Substitutions in a minibinder against a Rhodococcus hoagii XRE family transcriptional regulator

The starting design was a helical minibinder of 91 residues, set against an XRE family transcriptional regulator from Rhodococcus hoagii. Nothing was measured in a laboratory: structures were computed, and each effect was judged by a predicted score for the interface.

Target sequence: MAYAIRLRRDELEHHMAAAGMTQQKDLAAAMHMSEPAISRALNHGRFGEGFIAGLLGAFPSLAFEDFFEIVAEERRYTVRQAAQRLGAPEAWYTEQLIAGVLPGRMIRSQWWLTERDIAACVDRLANSSRS

Starting design: MNIAEKLVEFLEEVKKESEERLDKGEKNQIQVLVVIDKLIDFLKEKGEKLDLVELHKFTQGIAEENEEDDWVEYLLEKLMKEIPKVVKENQ

Predicted starting complex, target first:
């Protein structure tokens, strides 16, 4: 089983607010990192040791466990793979993702999905057939 | 306002921020401003006939032309995060 470090985003946002950092650019400045680098960490969970160290340095009274947790790495699927698995058109699925109707995340202008995202789609399709 | 008009308004705000950074000497904003203008032109051309999948494909083309430009990638992410907000406002 592969493991990953996951950012506790709600905890980070709480501590940012307490420190008067209302925007990601404020965090970027405090950590001496670029806004794109902060965005990748917060939105994609893509960060390295520099982000971890910078965050702990910006909040020296807090520990690693206040911001991060160890989790099992999630398998990801493309929109094509998810749509194919569900027997749905890829273009339809993409439109739902863009409009925010279905859950997913965009990284480098590409969508990717987890098992939970696909399950949410199944649930929505089942509920839609009742109305 | 239709979805295209709302997205243009959003991009004009982002454009002002990018121009301020450029005025302070941040030259990484030059290509960002070029891309913003391309996005605004695309949205104005489509208007009420804007297709979100077509817009997504347009942004993918921009991303391919601007590989390794973190600031362009950041711009495109902001646009894509704005779309669901604008869609909800239009309902």

The binder lay across two patches of the target. On one, its Asp70, Trp71 and Tyr74 covered the target helix bearing Glu35, Pro36, Ser39 and Arg40. Binder Arg21 and Asp70 formed salt bridges with Glu35 and Arg40, respectively, while Glu77 and Lys81 hydrogen-bonded to target His44 and Asn43. On the other, binder Leu52, His56, Met80 and Ile83 surrounded target Ile98. Binder Gln60 and Glu73 reached the target loop holding Arg108 and Ser109. All substitutions were in the binder, and each mutant was built on and compared with the current lead, initially this design.

1. The mutant p.Val53Ala with p.Glu73His was a poorer predicted binder. Val53 had rested against target Glu95 and Glu73 against Arg108, but the mutant could not be placed reliably. A smaller side chain at the first site or the loss of an acid beside arginine could have been responsible.

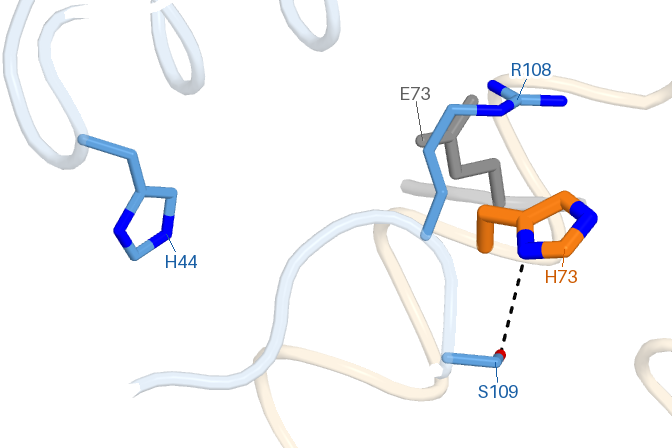
The p.Glu73His site near target His44, Arg108 and Ser109, with the old side chain gray, the new one orange and target residues blue. The close-ups each come from a single predicted structure, whose polar contacts are dashed; a bond that most other predictions lack is treated as absent in the text.

2. Together, p.Gln60Leu, p.Tyr74His and p.Val87Phe were predicted to be severely damaging, and no dependable pose emerged. Leucine could not supply the side-chain hydrogen bond from Gln60 to the backbone of target Ser109. Histidine offered less reach than Tyr74, which had bonded to target Glu35 and covered Pro36 and Ser39. Val87 had only grazed target Ala99.

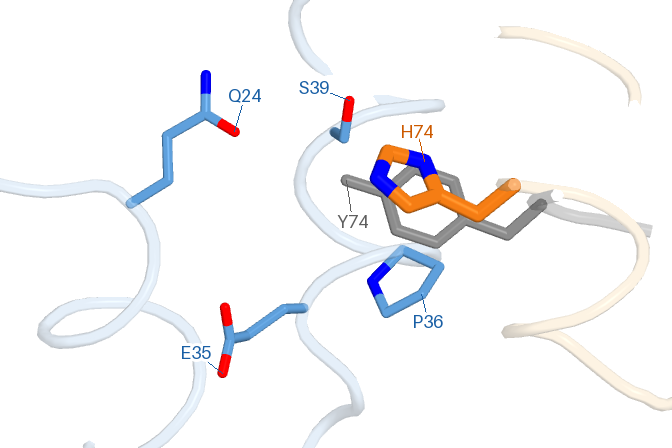
The p.Tyr74His site with target Glu35, Pro36 and Ser39.

3. Predicted affinity decreased sharply with p.Leu52Phe, p.Glu73Asp and p.Glu77Pro. The old residues had met target Ile98, Arg108 and His44, respectively; the new arrangement was uncertain. Proline was a plausible culprit, since it would both disturb the binder's fourth helix and remove the hydrogen bond to His44.

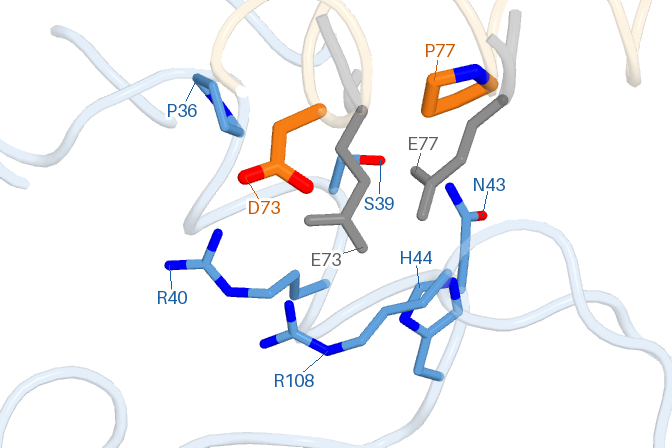
The p.Glu73Asp and p.Glu77Pro mutant laid onto the earlier pose, near target Arg40, His44 and Arg108.

4. The pair p.Ala63Glu and p.Ile83Met was predicted to be advantageous and became the current lead. Ala63 had scarcely reached target Ser109, whereas Glu63 lay against Arg108 and Ser109 and formed a salt bridge with the arginine. Met83 touched target Ile98 as isoleucine had. Binder Val53, Gln60 and Pro84 also gained packing against target Thr94, Ser109 and Ala99, respectively. The new charge pair offered a likely explanation, although neither substitution was tested alone.

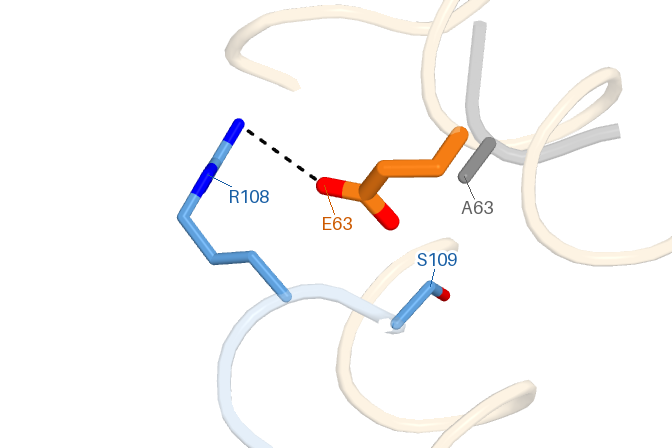
The p.Ala63Glu site with target Arg108 and Ser109.

5. Combining p.Glu77Leu, p.Pro84Tyr and p.Val87Tyr gave a much poorer predicted binder, without a trustworthy pose. Leucine could not replace the hydrogen bond from Glu77 to target His44. Pro84 had sat against target Ala99 and Gly100, and Val87 against Ala99, so two large rings may have crowded that close approach.

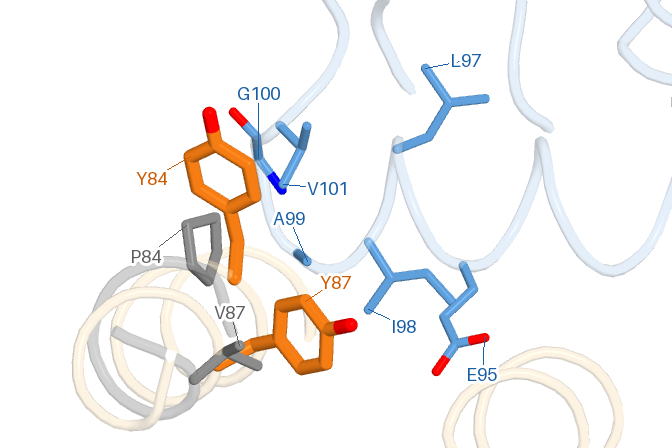
The p.Pro84Tyr and p.Val87Tyr mutant laid onto the earlier pose, near target Ile98, Ala99 and Gly100.

6. The mutant p.Leu52Pro with p.Glu73Leu was inferior by the score. Pro52 still touched target Ile98. Glu73 had brushed target Arg40, His44 and Arg108 in the current lead, while Leu73 brushed only Arg108. Binder Val53 lost its contact with target Thr94, and Pro84 its contacts with Ala99 and Gly100. Proline in the third helix may have shifted this side of the interface, and leucine offered the arginines no complementary charge.

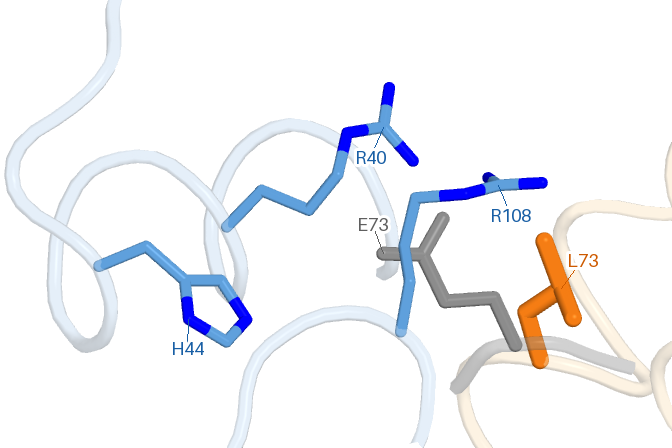
The p.Glu73Leu site with target Arg40, His44 and Arg108.

7. With p.Asp70Met and p.Glu77Ser, predicted affinity decreased greatly and the binder's position became uncertain. Asp70 had packed against target Pro36 and paired with Arg40, a salt bridge that methionine could not form. Serine was perhaps too short to reach target His44. Two acids had also been removed beside a basic surface.

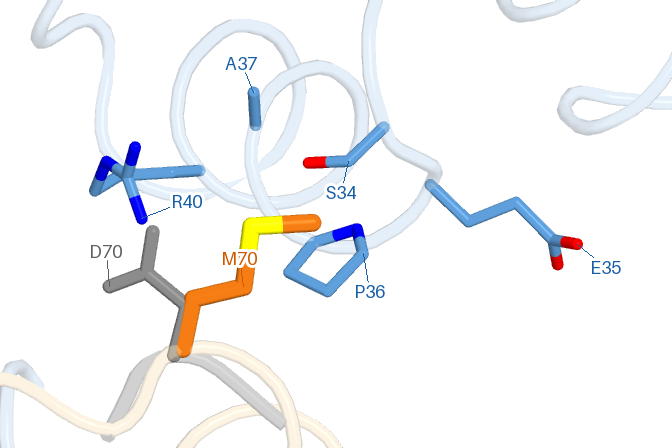
The p.Asp70Met mutant laid onto the earlier pose, near target Pro36 and Arg40.

8. The substitutions p.Glu73Gln and p.Glu77Tyr were predicted to be damaging. Gln73 kept only a glancing contact with target Arg108. Tyr77 packed against and hydrogen-bonded to target Asn43, replacing the bond from Glu77 to His44. The contacts did not clearly explain the decline, though lost negative charge at position 73 may have contributed.

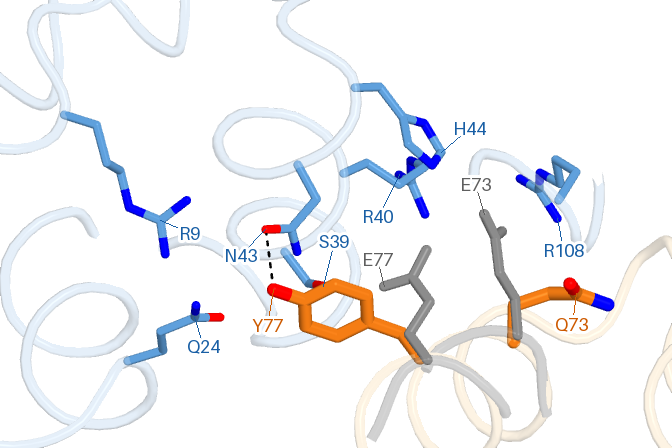
The p.Glu77Tyr and p.Glu73Gln sites with target Arg40, Asn43, His44 and Arg108.

9. The mutant p.Glu73Tyr with p.Pro84Tyr was far inferior by the score and could not be docked with confidence. One ring replaced the acid near target Arg40 and Arg108, and the other replaced the compact proline against target Ala99 and Gly100. As in mutant 5, crowding at position 84 was a possible cause.

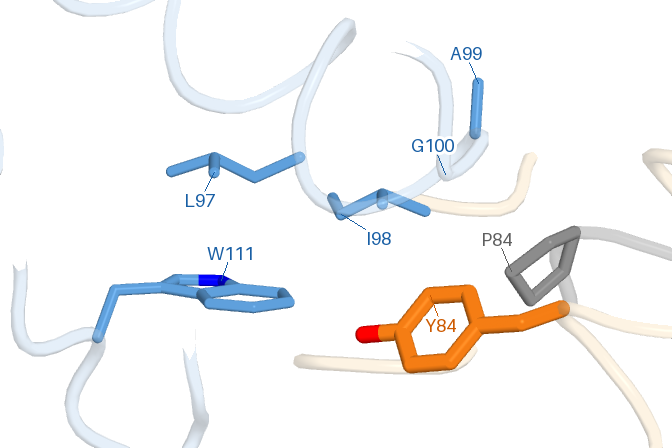
The p.Pro84Tyr site with target Ile98, Ala99 and Gly100.

10. Predicted affinity increased with p.Glu77Gln and p.Met80Tyr, and both were carried forward. Gln77 exchanged the hydrogen bond to target His44 for one to Ser39, while packing against His44. Tyr80 lay against target Met106, where Met80 had touched both Ile98 and Met106. New salt bridges joined binder Asp70 to target Arg108 and binder Glu73 to Arg40. The benefit may have come partly from this better seating of neighbouring acids; position 77 itself apparently needed no charge.

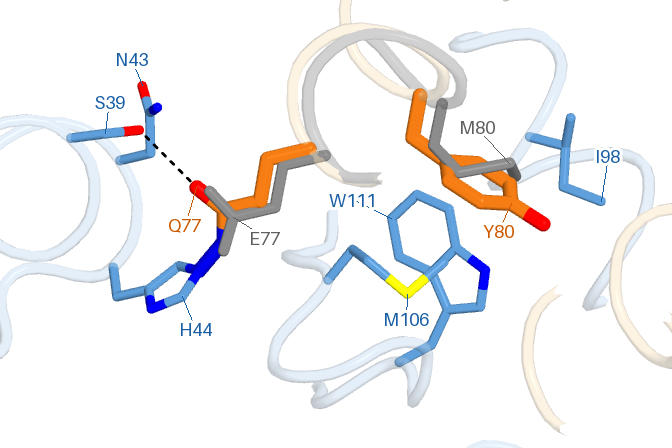
The p.Glu77Gln and p.Met80Tyr sites with target Ser39, His44, Ile98 and Met106.

11. The pair p.Glu73Trp and p.Tyr74Arg was predicted to be highly damaging, leaving no reliable model of the complex. Glu73 had by then formed salt bridges with both target Arg40 and Arg108, which tryptophan could not do. Arg74 removed the ring covering target Glu35, Pro36 and Ser39, and may have brought unfavorable positive charge near Arg40.

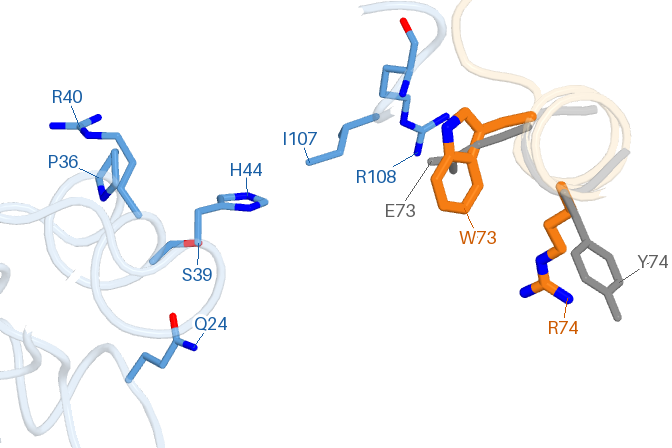
The p.Glu73Trp and p.Tyr74Arg sites with target Pro36, Ser39, Arg40 and Arg108.

12. A much poorer predicted binder resulted from p.Glu68Thr and p.Pro84Gly. The loop residue Glu68 had skimmed target Arg108, whereas Thr68 made no lasting contact. Gly84 only grazed target Ile98 and Ala99, giving up the proline's packing. Binder His56 lost its hydrogen bond and packing with target Trp111. New contacts, from the binder's Glu67 backbone to target Arg108 and from Tyr80 to Ser109, did not compensate. With the tyrosine mutants, this suggested that position 84 preferred a compact side chain to either a bulky one or none.

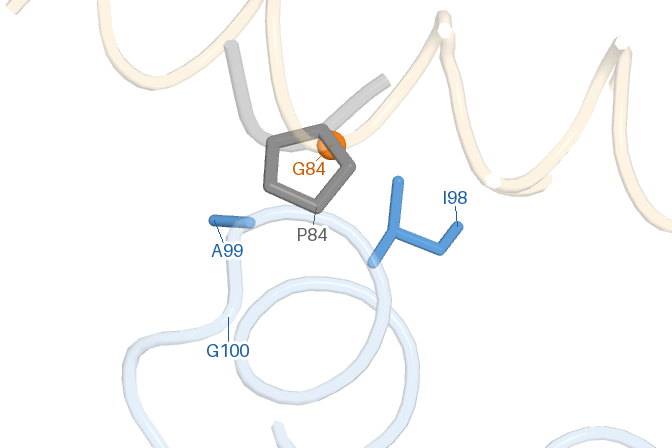
The p.Pro84Gly site with target Ile98, Ala99 and Gly100.

13. The mutant p.Glu73Asp, p.Lys81Gln and p.Met83Ile was superior by the score and became the current lead. Lys81 had lain near target Arg9, a like charge, whereas neutral Gln81 hydrogen-bonded to target Asn43. The restored Ile83 kept the contact with target Ile98. Asp73 still lay against target Arg108 but lacked the glutamate's two salt bridges, and binder Gln77 stopped packing against His44. Relief of repulsion at position 81 may have outweighed these losses. Aspartate's presence here also suggested that it had not been the main problem in mutant 3.

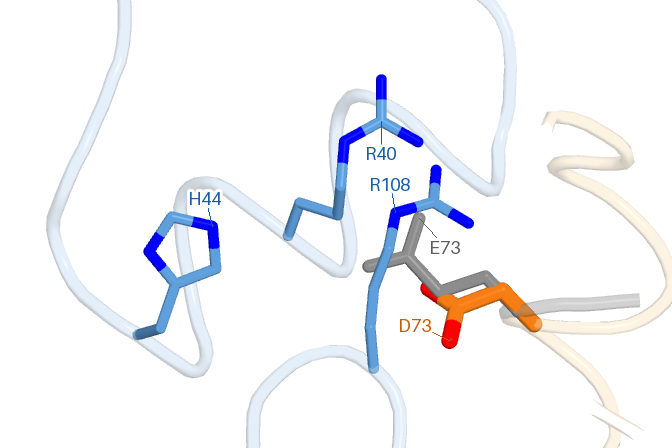
The p.Glu73Asp site with target Arg40, His44 and Arg108.

14. The substitutions p.Asp69Gly and p.Tyr80Phe were predicted to be tolerated, with no clear change, and were not kept. Position 69 remained at the fringe of target Arg108. Phe80 touched target Ile98 and Met106, as Tyr80 did in the current lead, suggesting that the hydroxyl was dispensable. Binder Thr59 gained a hydrogen bond to target Ser109, and the Asn66 and Glu67 backbones gained bonds to Arg108. Meanwhile, binder His56 lost contact with target Thr94, Glu63 its bond to Ser109, and Asp70 its salt bridge with Arg108.

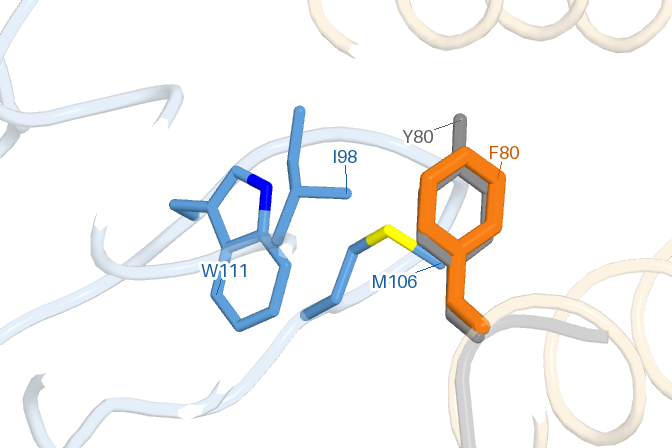
The p.Tyr80Phe site with target Ile98, Met106 and Trp111.

15. Predicted affinity was essentially unchanged by p.Gln31Asn, p.Val53Ile and p.Glu67Pro, so the current lead stayed. Positions 31 and 67 had no persistent target contact before or after. The larger Ile53 reached target Thr94 as well as Glu95, while binder Glu63 lost its hydrogen bond to target Ser109.

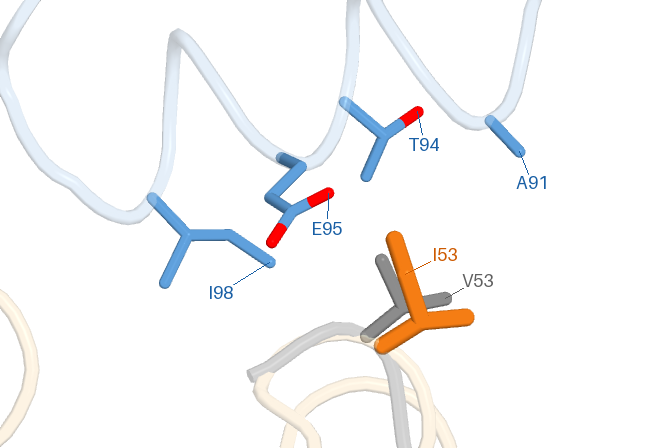
The p.Val53Ile site with target Thr94, Glu95 and Ile98.

16. The mutant p.Arg21Lys with p.Val87Ile was about equal by the score and was not adopted. Lys21 preserved the salt bridge with target Glu35, and Ile87 the packing against target Ala99. Both substitutions conserved the chemistry of their sites.

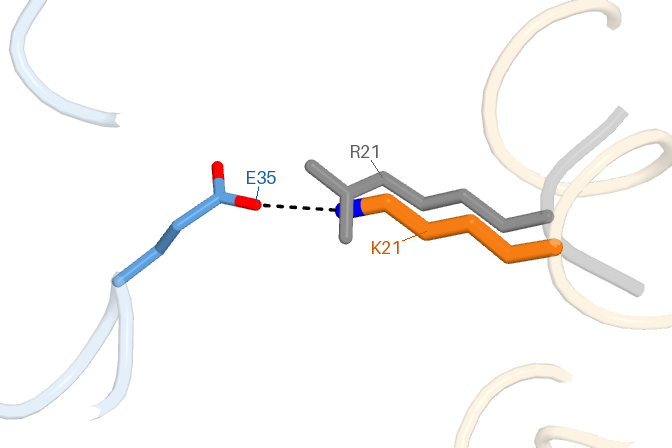
The p.Arg21Lys site with target Glu35.

The best design was mutant 13, a far better predicted binder than the starting design, with a confidently modelled interface. It carried p.Ala63Glu, p.Glu73Asp, p.Glu77Gln, p.Met80Tyr and p.Lys81Gln.

Final design: MNIAEKLVEFLEEVKKESEERLDKGEKNQIQVLVVIDKLIDFLKEKGEKLDLVELHKFTQGIEEENEEDDWVDYLLQKLYQEIPKVVKENQ

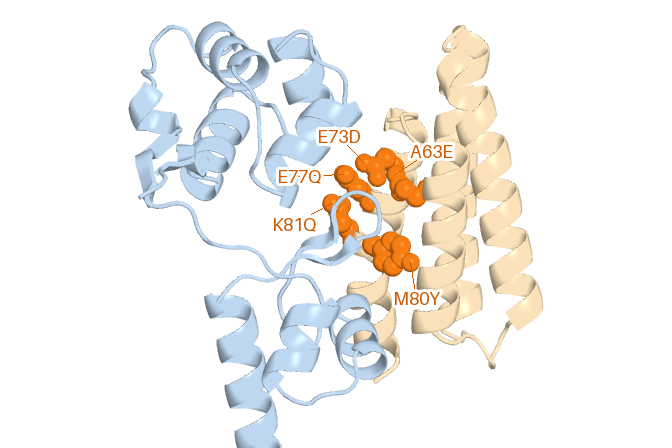
The final complex, with the target pale blue, the binder pale orange and side chains differing from the start as orange spheres.

Because substitutions always came in groups, preferences at individual positions remained inferences. The predictions favored acids at binder positions 63, 70 and 73, facing target Arg108 and Arg40, and a basic residue at 21, opposite Glu35. They favored Trp71 and Tyr74 over target Glu35 and Pro36, and neutral hydrogen-bonding glutamines at 60, 77 and 81, reaching Ser109, Ser39 and Asn43.

Around target Ile98 and Met106, the favored surface comprised binder Leu52, His56, an aromatic ring at 80 and a nonpolar residue at 83. Pro84 suited target Ala99 and Gly100, and either valine or isoleucine served at binder positions 53 and 87. The predictions argued against losing the acid at 70 or 73, replacing Tyr74, placing positive charge near target Arg9, introducing helical prolines at 52 or 77, or putting glycine at 84 or bulky rings at 84 or 87.